Student: Let's begin with the starting design. The target is a bacterial alkyl hydroperoxide reductase subunit C/thiol-specific antioxidant domain-containing protein: MIGRQRRAGPIGSTATLVASLFVMAGTWGCAHAQQGGQPGVQEDQSLPPAGYGTLRQEDVSLQLRAPSVQIQIVPLHEGVIRLLATDTYTSLHRLVESRRSEIDDAASRWGTREPRVFMVTFFGLEPEARFTPDELVIASQSRLFRPLAIIPLSPLWNNQQLNQRETARALYVFDDGIRLLDPFTVEYVTVRTTAWEQILRVLERERTSVLARASAERNP
The binder is a minibinder of 66 residues: MADKDELFLQFQSVWDMYKKDEYGVSSDLIREIFEFFLERAAGLSDDEITDKVMFEAIEEFFEERR

The predicted pose of the binder on its target:
């Protein structure tokens, strides 16, 4: 019986690490006020240059697995898709532009200036799998966002039913309150994913590489 | 026929979801497989171009390269 020690693990120390994060906003604000006219990090800075990305579509995709369907969600914001390999970027860019009037109409109807557009694909995992388009929602900044519009891309979309290995795709238009540079959650009925947090790190690394590649091309 | 860019994106999603792990090859081949699919689909109407046709094209592509 002797020779096994129980450790009351120091799991309480986790709270100490988290507490440090609450001071960040105040410190940032003070530093900015002192600098005045030197905004070192601009939120409107700056789309990465197109044509230098190497990511695959799956590298920027969120996945949700429900009992009868799987769902792929791809953000189509230029700050994301310019980090993809050029042929995939070009196709996604053209897809958005081909539906620009429908996207802008939805945005205007709801008073949104910079709508967040996502390509959403449902995949059938079994015969007669039903899906419910309106149940795909996004939680961002403690707010729940429902799609403002859904623009079908597939003939099967309006059936809301797929056989195994069938797909249906649409563009989902959301309000610009969703912050793509922050973690968000995608939810469908009872399933959810927070994997965007991990994808953000991939995007930040690729953005740095894209900027370096573009700079190297200018200064060979 | 549906726009070629939309077909490519659909084809890529079919590959990523259903076929990538089965054949285990890099996505660099996906454009070549897509062009093979387009040749096989050339005489088909939009209603005849289905996910099944895409699956069959992927399978045929690899069967010929065995």
């Amino acid at each position: 019986m002797i020779g096994r020690q129980r450790r009351a693990g120091p799991i309480g120390s986790t709270a100490t690490l988290v507490a440090s994060l609450f001071v960040m906003a105040g410190t940032w604000g003070c530093a900015h006020a002192q600098q005045g006219g030197q905004p070192g990090v601009q939120e409107d800075q700056s789309l990465p240059p197109a044509g230098y990305g190497t990511l695959r579509q799956e590298d920027v995709s969120l996945q949700l697995r429900a009992p009868s369907v799987q769902i792929q969600i791809v953000p189509l914001h230029e700050g994301v898709i310019r980090l993809l390999a050029t042929d995939t970027y070009t196709s996604l860019h053209r897809l958005v532009e081909s539906r620009r009037s429908e996207i802008d109409d939805a945005a205007s109807r709801w008073g949104t200036r910079e709508p967040r557009v996502f390509m959403v694909t449902f995949f059938g995992l079994e015969p007669e799998a039903r899906f419910t388009p309106d149940e795909l929602v996004i939680a961002s900044q403690s707010r729940l966002f429902r799609p403002l519009a859904i623009i079908p891309l597939s003939p099967l979309w309006n059936n809301q039913q797929l056989n195994q290995r069938e797909t249906a795709r649409a563009l989902y238009v959301f309000d610009d309150g969703i912050r793509l540079l922050d973690p968000f959650t995608v939810e469908y009925v009872t399933v959810r994913t927070t994997a965007w947090e991990q994808i953000l790190r991939v995007l930040e690394r690729e953005r740095t590489s894209v900027l370096a590649r573009a700079s190297a091309e200018r200064n060979p | 026929m549906a726009d070629k860019d939309e077909l490519f994106l659909q084809f890529q999603s079919v590959w990523d979801m259903y076929k990538k792990d089965e054949y285990g090859v890099s996505s660099d081949l996906i454009r070549e497989i897509f062009e093979f699919f387009l040749e096989r689909a050339a005489g088909l109407s939009d209603d005849e171009i289905t996910d099944k046709v895409m699956f069959e094209a992927i399978e045929e592509f690899f069967e010929e390269r065995r």
How does it sit?

Tutor: Mostly through its first helix, which runs across target helices and strands. At one end, binder Asp5 pairs with target Arg94 and hydrogen-bonds to Ser91, Glu6 pairs with Arg99, and Leu9 nestles among Ser91, Leu92 and Leu95. Further along, Ser13 hydrogen-bonds to Gln57 and Gln72, while Met17 and Tyr18 lie against Phe123. The second helix adds a salt bridge from Arg31 to Asp87. The third brings Asp51 to Glu166 and Thr167, and Phe55 to Arg165. Structures and binding effects alike are computed by a model; nothing here is measured.

Student: Take aspartate 5 to isoleucine, on the first helix. The aspartate has that salt bridge with target Arg94 and the hydrogen bond to Ser91. What happens?

Tutor: Predicted affinity falls sharply, so the template stays as it is. The model finds no dependable placement for this variant, so new contacts can't be read. Isoleucine has no charge to offer Arg94, which probably matters.

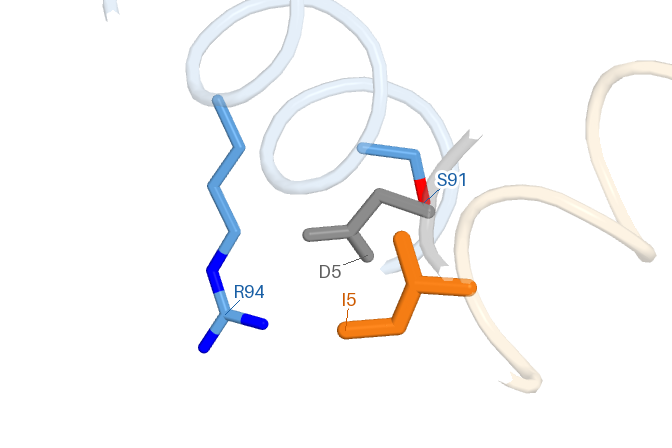
Aspartate 5 to isoleucine, with target Ser91 and Arg94; the old side chain is gray, the new one orange and the target's residues blue. The close-ups each come from a single predicted structure, whose polar contacts are dashed; some don't hold up in repeat predictions, and the text doesn't count them.

Student: Next, methionine 17 to leucine, further down the same helix. The methionine lies against target Gln70 and Phe123.

Tutor: Predicted affinity is essentially unchanged, and the template keeps its methionine. Leucine touches the same two residues. Both side chains are nonpolar and similar in size, which likely explains the tie.

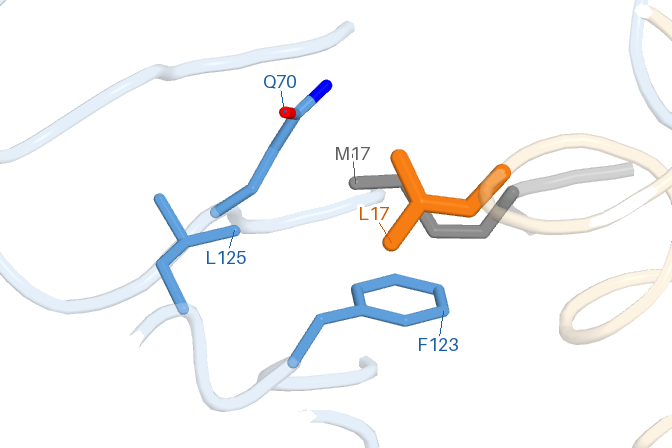
Methionine 17 to leucine, with target Gln70, Phe123 and Leu125.

Student: And methionine 17 to glutamate, at the same spot?

Tutor: This time predicted affinity falls a long way, and the template is kept. The modelled complex loses any reliable placement. A likely reason is that a negative charge is a poor partner for the aromatic face of Phe123.

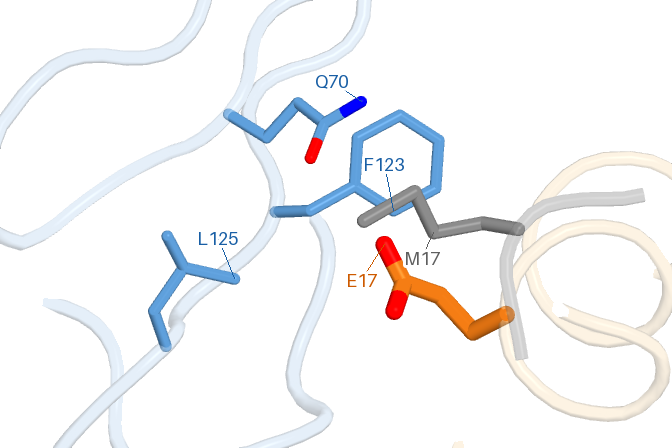
Methionine 17 to glutamate, laid onto the earlier design's pose, with target Gln70, Phe123 and Leu125.

Student: Now the third helix: phenylalanine 55 to proline. The phenylalanine rests against target Arg165.

Tutor: Predicted affinity falls, and the template stands. Again the model offers no pose to trust. Proline tends to disrupt a helix, so the damage may be to the binder's own shape as much as to the contact with Arg165.

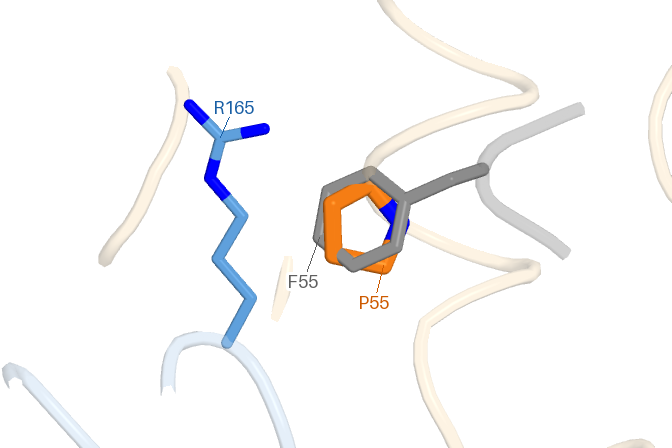
Phenylalanine 55 to proline, with target Arg165.

Student: Three substitutions together: glutamine 10 to histidine, methionine 17 to leucine, and phenylalanine 55 to isoleucine. Gln10, on the first helix, only grazes target Thr167 and Arg169; the other two we have met.

Tutor: Predicted affinity rises, and this variant becomes the template. His10 hydrogen-bonds to Thr167 and lies against Arg169. Leu17 now reaches Gln70, Gln72, Thr121 and Phe123, and Ile55 still covers Arg165. Elsewhere, Ser13 meets Thr121 and Asp16 hydrogen-bonds to Gln57, while Gln12 loses its hydrogen bond to Thr88. Leucine 17 alone made no real difference earlier, so the gain may come from the other two or from the combination; the predictions don't separate them.

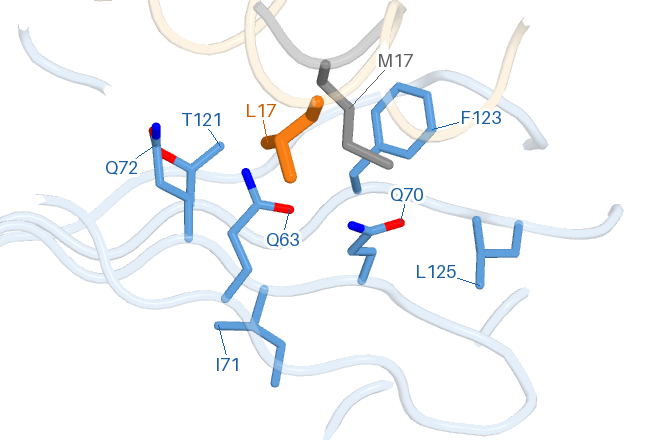
Methionine 17 to leucine, with target Gln63, Gln70, Ile71, Gln72, Thr121, Phe123 and Leu125.

Student: From that template, arginine 40 to phenylalanine, on the second helix. The arginine has no steady contact with the target.

Tutor: Predicted affinity falls, so Arg40 stays. Phenylalanine doesn't touch the target either, so the contacts don't explain the loss. One possibility is that a charged residue simply suits this position, away from the interface, better than a greasy one.

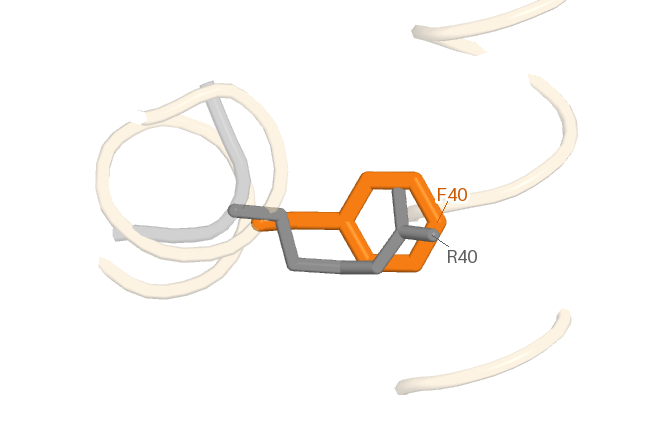
Arginine 40 to phenylalanine; no target residue is close enough to be drawn.

Student: Lysine 20 to leucine, in the loop after the first helix? In the starting design the lysine pairs with target Glu58; in the current template it only brushes Gln63.

Tutor: Predicted affinity falls heavily, and the template keeps lysine. Leucine does settle against Gln63, but at the far end of the helix Glu6 loses both its salt bridge with Arg99 and its contact with Leu95. The local contact can't account for the drop; those distant losses may be part of it.

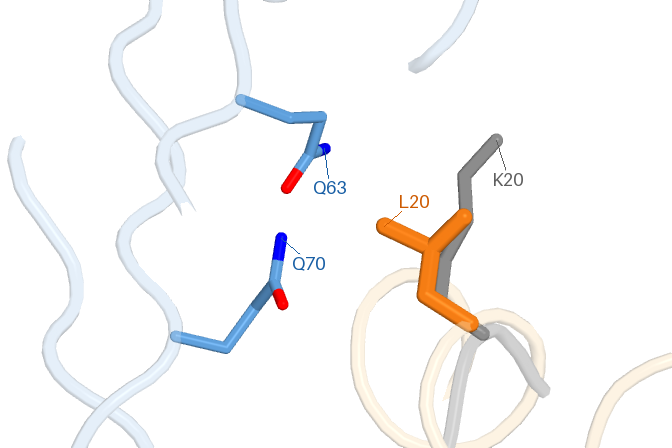
Lysine 20 to leucine, with target Gln63 and Gln70.

Student: Back to position 17: leucine 17 to aspartate. The leucine now touches target Gln70, Gln72, Thr121 and Phe123.

Tutor: Predicted affinity drops steeply, and the template is retained. No trustworthy pose emerges. As with glutamate, a charge probably sits badly where a nonpolar side chain had lain against Phe123.

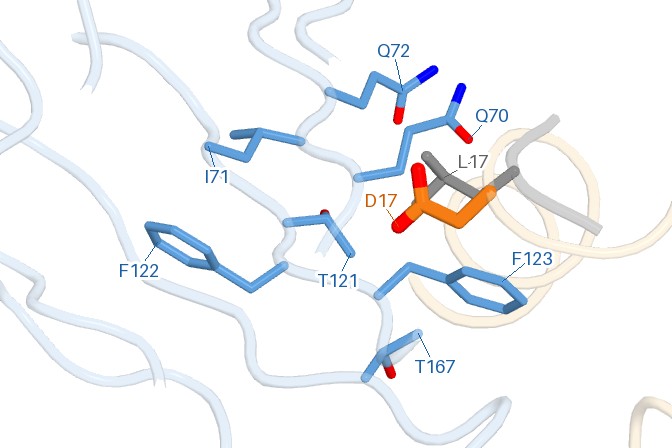
Leucine 17 to aspartate, laid onto the earlier design's pose, with target Gln70, Ile71, Gln72, Thr121, Phe122, Phe123 and Thr167.

Student: Another triple: serine 13 to aspartate, isoleucine 55 to valine, and glutamate 59 to glutamine. Ser13 hydrogen-bonds to target Gln57 and Gln72 and touches Thr121; Ile55 and Glu59, on the third helix, both meet Arg165, the glutamate through a salt bridge.

Tutor: Predicted affinity falls far, and the template doesn't move. The model can't place this variant with confidence, so no new contacts can be described. Losing the charge that pairs with Arg165 could hurt, but nothing isolates any of the three substitutions.

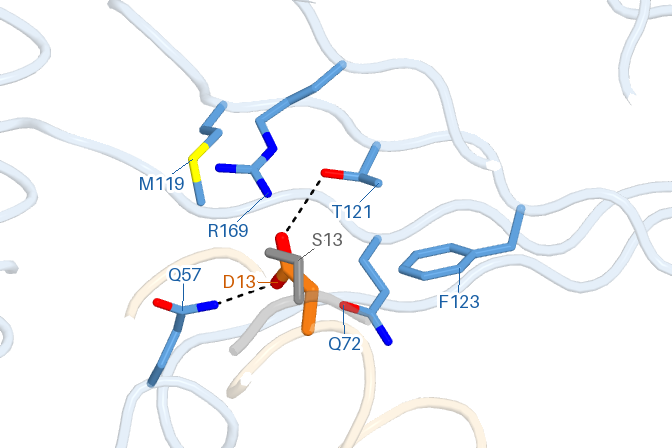
Serine 13 to aspartate, with target Gln57, Gln72, Met119, Thr121, Phe123 and Arg169.

Student: On the second helix, isoleucine 30 to methionine. The isoleucine makes no lasting contact with the target.

Tutor: Predicted affinity rises by a large margin, and the variant becomes the template. Met30 makes no steady contact of its own. Elsewhere, Phe8 comes to rest against Asp87 and Gln12 regains its hydrogen bond to Thr88. Those gains fit the direction of the change, but the contacts don't show how position 30 brings them about.

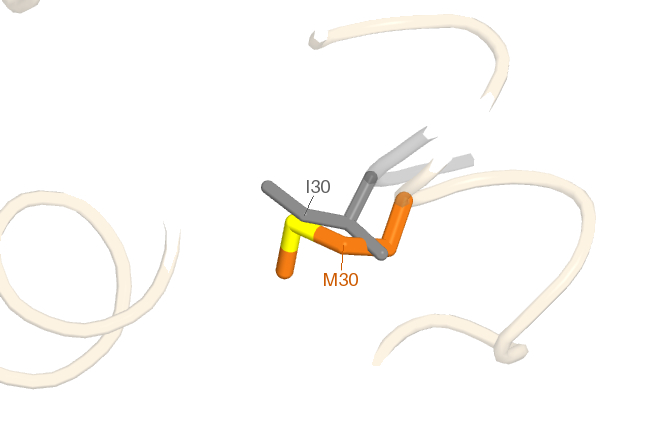
Isoleucine 30 to methionine; no target residue is close enough to be drawn.

Student: Leucine 17 to glutamine, then: polar, but uncharged. The leucine's neighbours are still target Gln70, Gln72, Thr121 and Phe123.

Tutor: Predicted affinity falls sharply, and leucine remains in the template. Once more the pose is unreliable. So charge isn't the whole story at position 17; polarity itself seems unwelcome there.

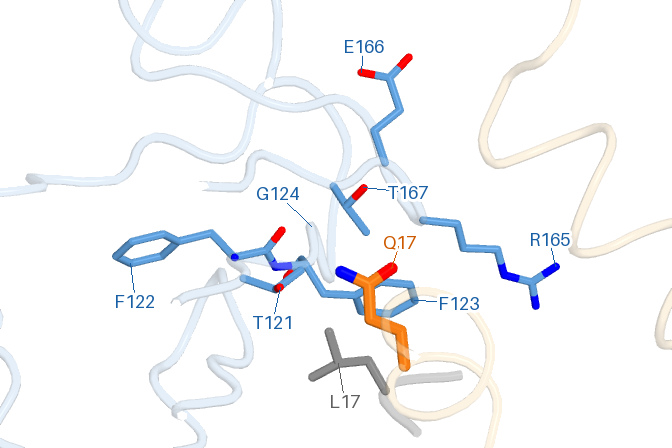
Leucine 17 to glutamine, laid onto the earlier design's pose, with target Thr121, Phe122, Phe123, Gly124, Arg165, Glu166 and Thr167.

Student: Tryptophan 15 to phenylalanine, on the first helix? The tryptophan comes only marginally near target Glu58.

Tutor: Predicted affinity rises, and this becomes the template. Phe15 has no steady target contact, but nearby Asp16 forms a salt bridge with Arg56 and Met30 now lies against Arg56. In exchange, backbone hydrogen bonds from Asp16 to Gln63 and from Val25 to Arg56 disappear. Perhaps the smaller aromatic ring lets its surroundings adjust.

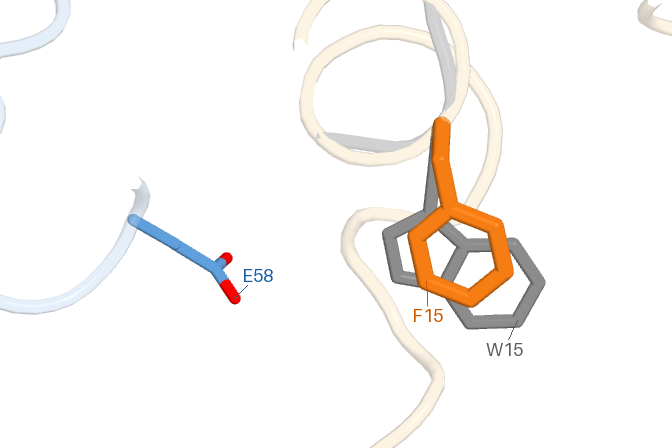
Tryptophan 15 to phenylalanine, with target Glu58.

Student: Valine 25 to isoleucine, in the loop before the second helix. The valine lightly touches target Arg56.

Tutor: Predicted affinity holds level, and the template keeps valine. Isoleucine, slightly larger, makes a fuller contact with Arg56, but Met30 loses its own. One contact seems to replace the other.

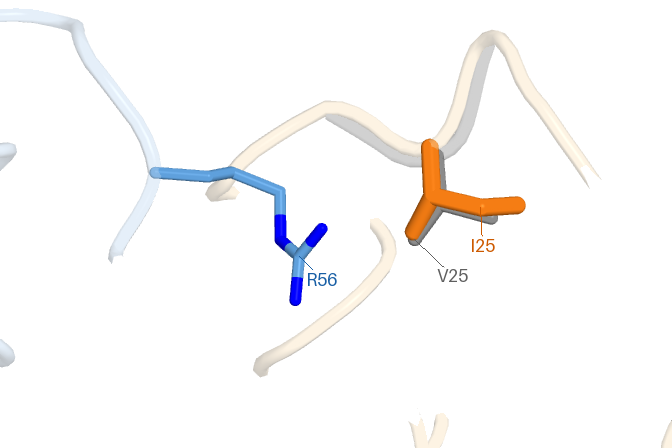
Valine 25 to isoleucine, with target Arg56.

Student: Three on the first helix: glutamate 6 to methionine, phenylalanine 8 to lysine, and glutamine 12 to isoleucine. Glu6 pairs with target Arg99 and touches Leu95; Phe8 lies against Asp87 and Thr88; Gln12 touches Gln57 and hydrogen-bonds to Thr88.

Tutor: Predicted affinity barely shifts, so the template stays. Met6 keeps Leu95 but gives up Arg99, Lys8 gains a salt bridge with Asp87, and Ile12 keeps only Gln57. Asp3 also pairs with Arg94, while Asp16 loses its salt bridge with Arg56. Charge pairs are both won and lost, which may be why the sum is flat.

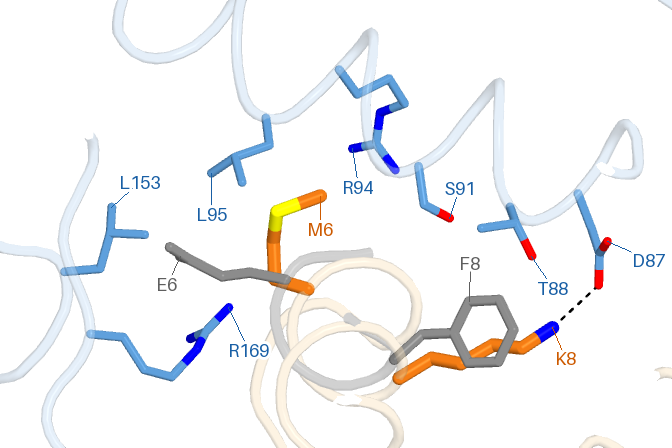
Glutamate 6 to methionine and phenylalanine 8 to lysine, with target Asp87, Thr88, Ser91, Arg94, Leu95, Leu153 and Arg169.

Student: Methionine 30 to tyrosine, now that the methionine rests against target Arg56?

Tutor: Predicted affinity falls, and methionine stays in the template. Tyr30 finds no steady contact, and both Asp16's salt bridge with Arg56 and Gln12's hydrogen bond to Thr88 go. Phe8 does gain Ser91, and Asp16 a hydrogen bond to Gln57. The bulkier, more rigid ring probably fits less well here.

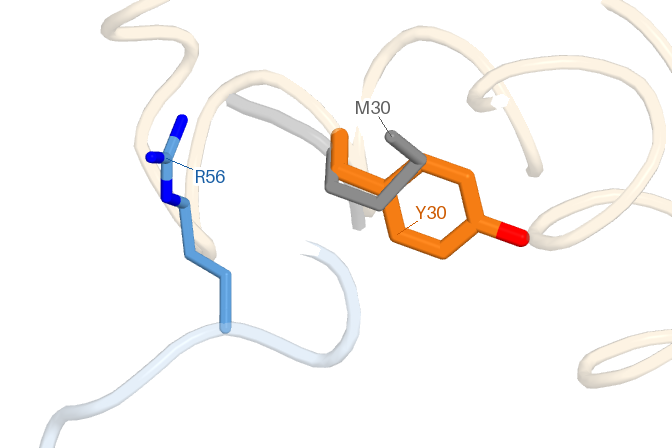
Methionine 30 to tyrosine, with target Arg56.

Student: Serine 13 to alanine, aspartate 16 to threonine, and tyrosine 18 to valine, all on the first helix. Ser13 hydrogen-bonds to target Gln57 and Gln72; Asp16 pairs with Arg56 and hydrogen-bonds to Gln72, though it sits near the like-charged Glu58; Tyr18 covers Phe123 and Arg165.

Tutor: Predicted affinity falls, and the template is unchanged. Ala13 keeps only Thr121, Thr16 makes just slight contacts, and Val18 keeps Phe123 but not Arg165. A new salt bridge from Glu59 to Arg165 doesn't make up for it. Lost polar partners are a likely cause, though the three can't be told apart.

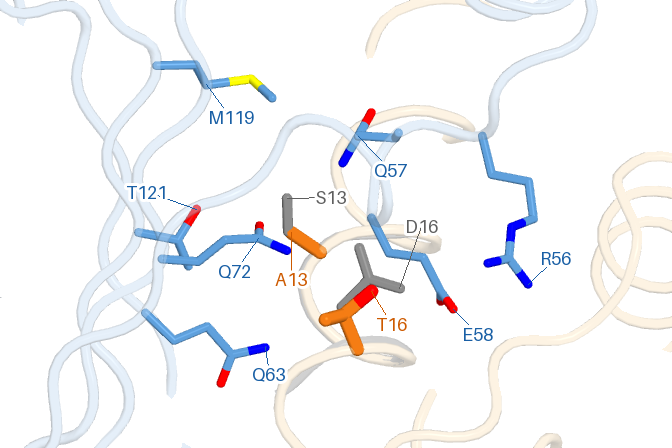
Aspartate 16 to threonine and serine 13 to alanine, with target Arg56, Gln57, Glu58, Gln63, Gln72, Met119 and Thr121.

Student: Serine 27 to alanine, at the start of the second helix? The serine skims target Thr54, Arg56 and Ala85.

Tutor: Predicted affinity is about the same, and the template keeps serine. Alanine skims the same three residues, and Gln12 picks up a hydrogen bond to Arg56. With contacts this slight, losing one small hydroxyl group probably costs little.

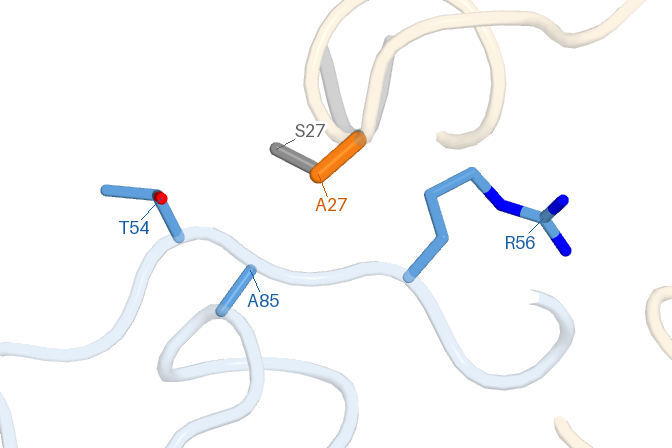
Serine 27 to alanine, with target Thr54, Arg56 and Ala85.

Student: So which design ends up best?

Tutor: The template that came from tryptophan 15 to phenylalanine. It also carries histidine 10, leucine 17, methionine 30 and isoleucine 55, and its predicted affinity is far above the starting design's: MADKDELFLHFQSVFDLYKKDEYGVSSDLMREIFEFFLERAAGLSDDEITDKVMIEAIEEFFEERR

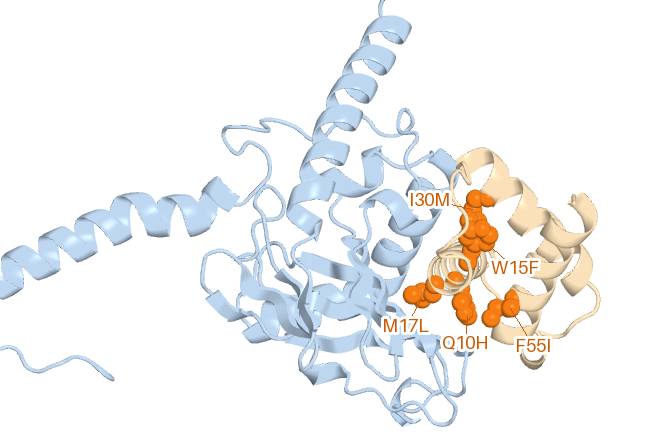
The whole final complex, target pale blue and binder pale orange, with the side chains that differ from the start as orange spheres.

Student: What does this target want from a binder?

Tutor: The predictions favor a first helix that matches a mixed surface. Position 17 needs a nonpolar side chain against Phe123: methionine and leucine both serve, while glutamate, aspartate and glutamine all fail badly. Position 5 favors an acid facing Arg94 and Ser91, and isoleucine is one to avoid. Around Gln57, Gln72 and Arg56, Ser13 and Asp16 supply polar partners; variants that change them do worse, but always alongside other substitutions, so their individual worth is unsettled. Positions 6, 8 and 12 look more tolerant, at least when changed together.

On the third helix, position 55 accepts phenylalanine or isoleucine against Arg165, but proline is best avoided. Histidine 10 comes with a gain that it shares with other substitutions. In the loop, lysine 20 is preferred to leucine. Finally, residues with little or no target contact still count: methionine at 30 is favored over isoleucine and tyrosine, phenylalanine at 15 over tryptophan, and arginine at 40 over phenylalanine, even where the contacts can't fully say why.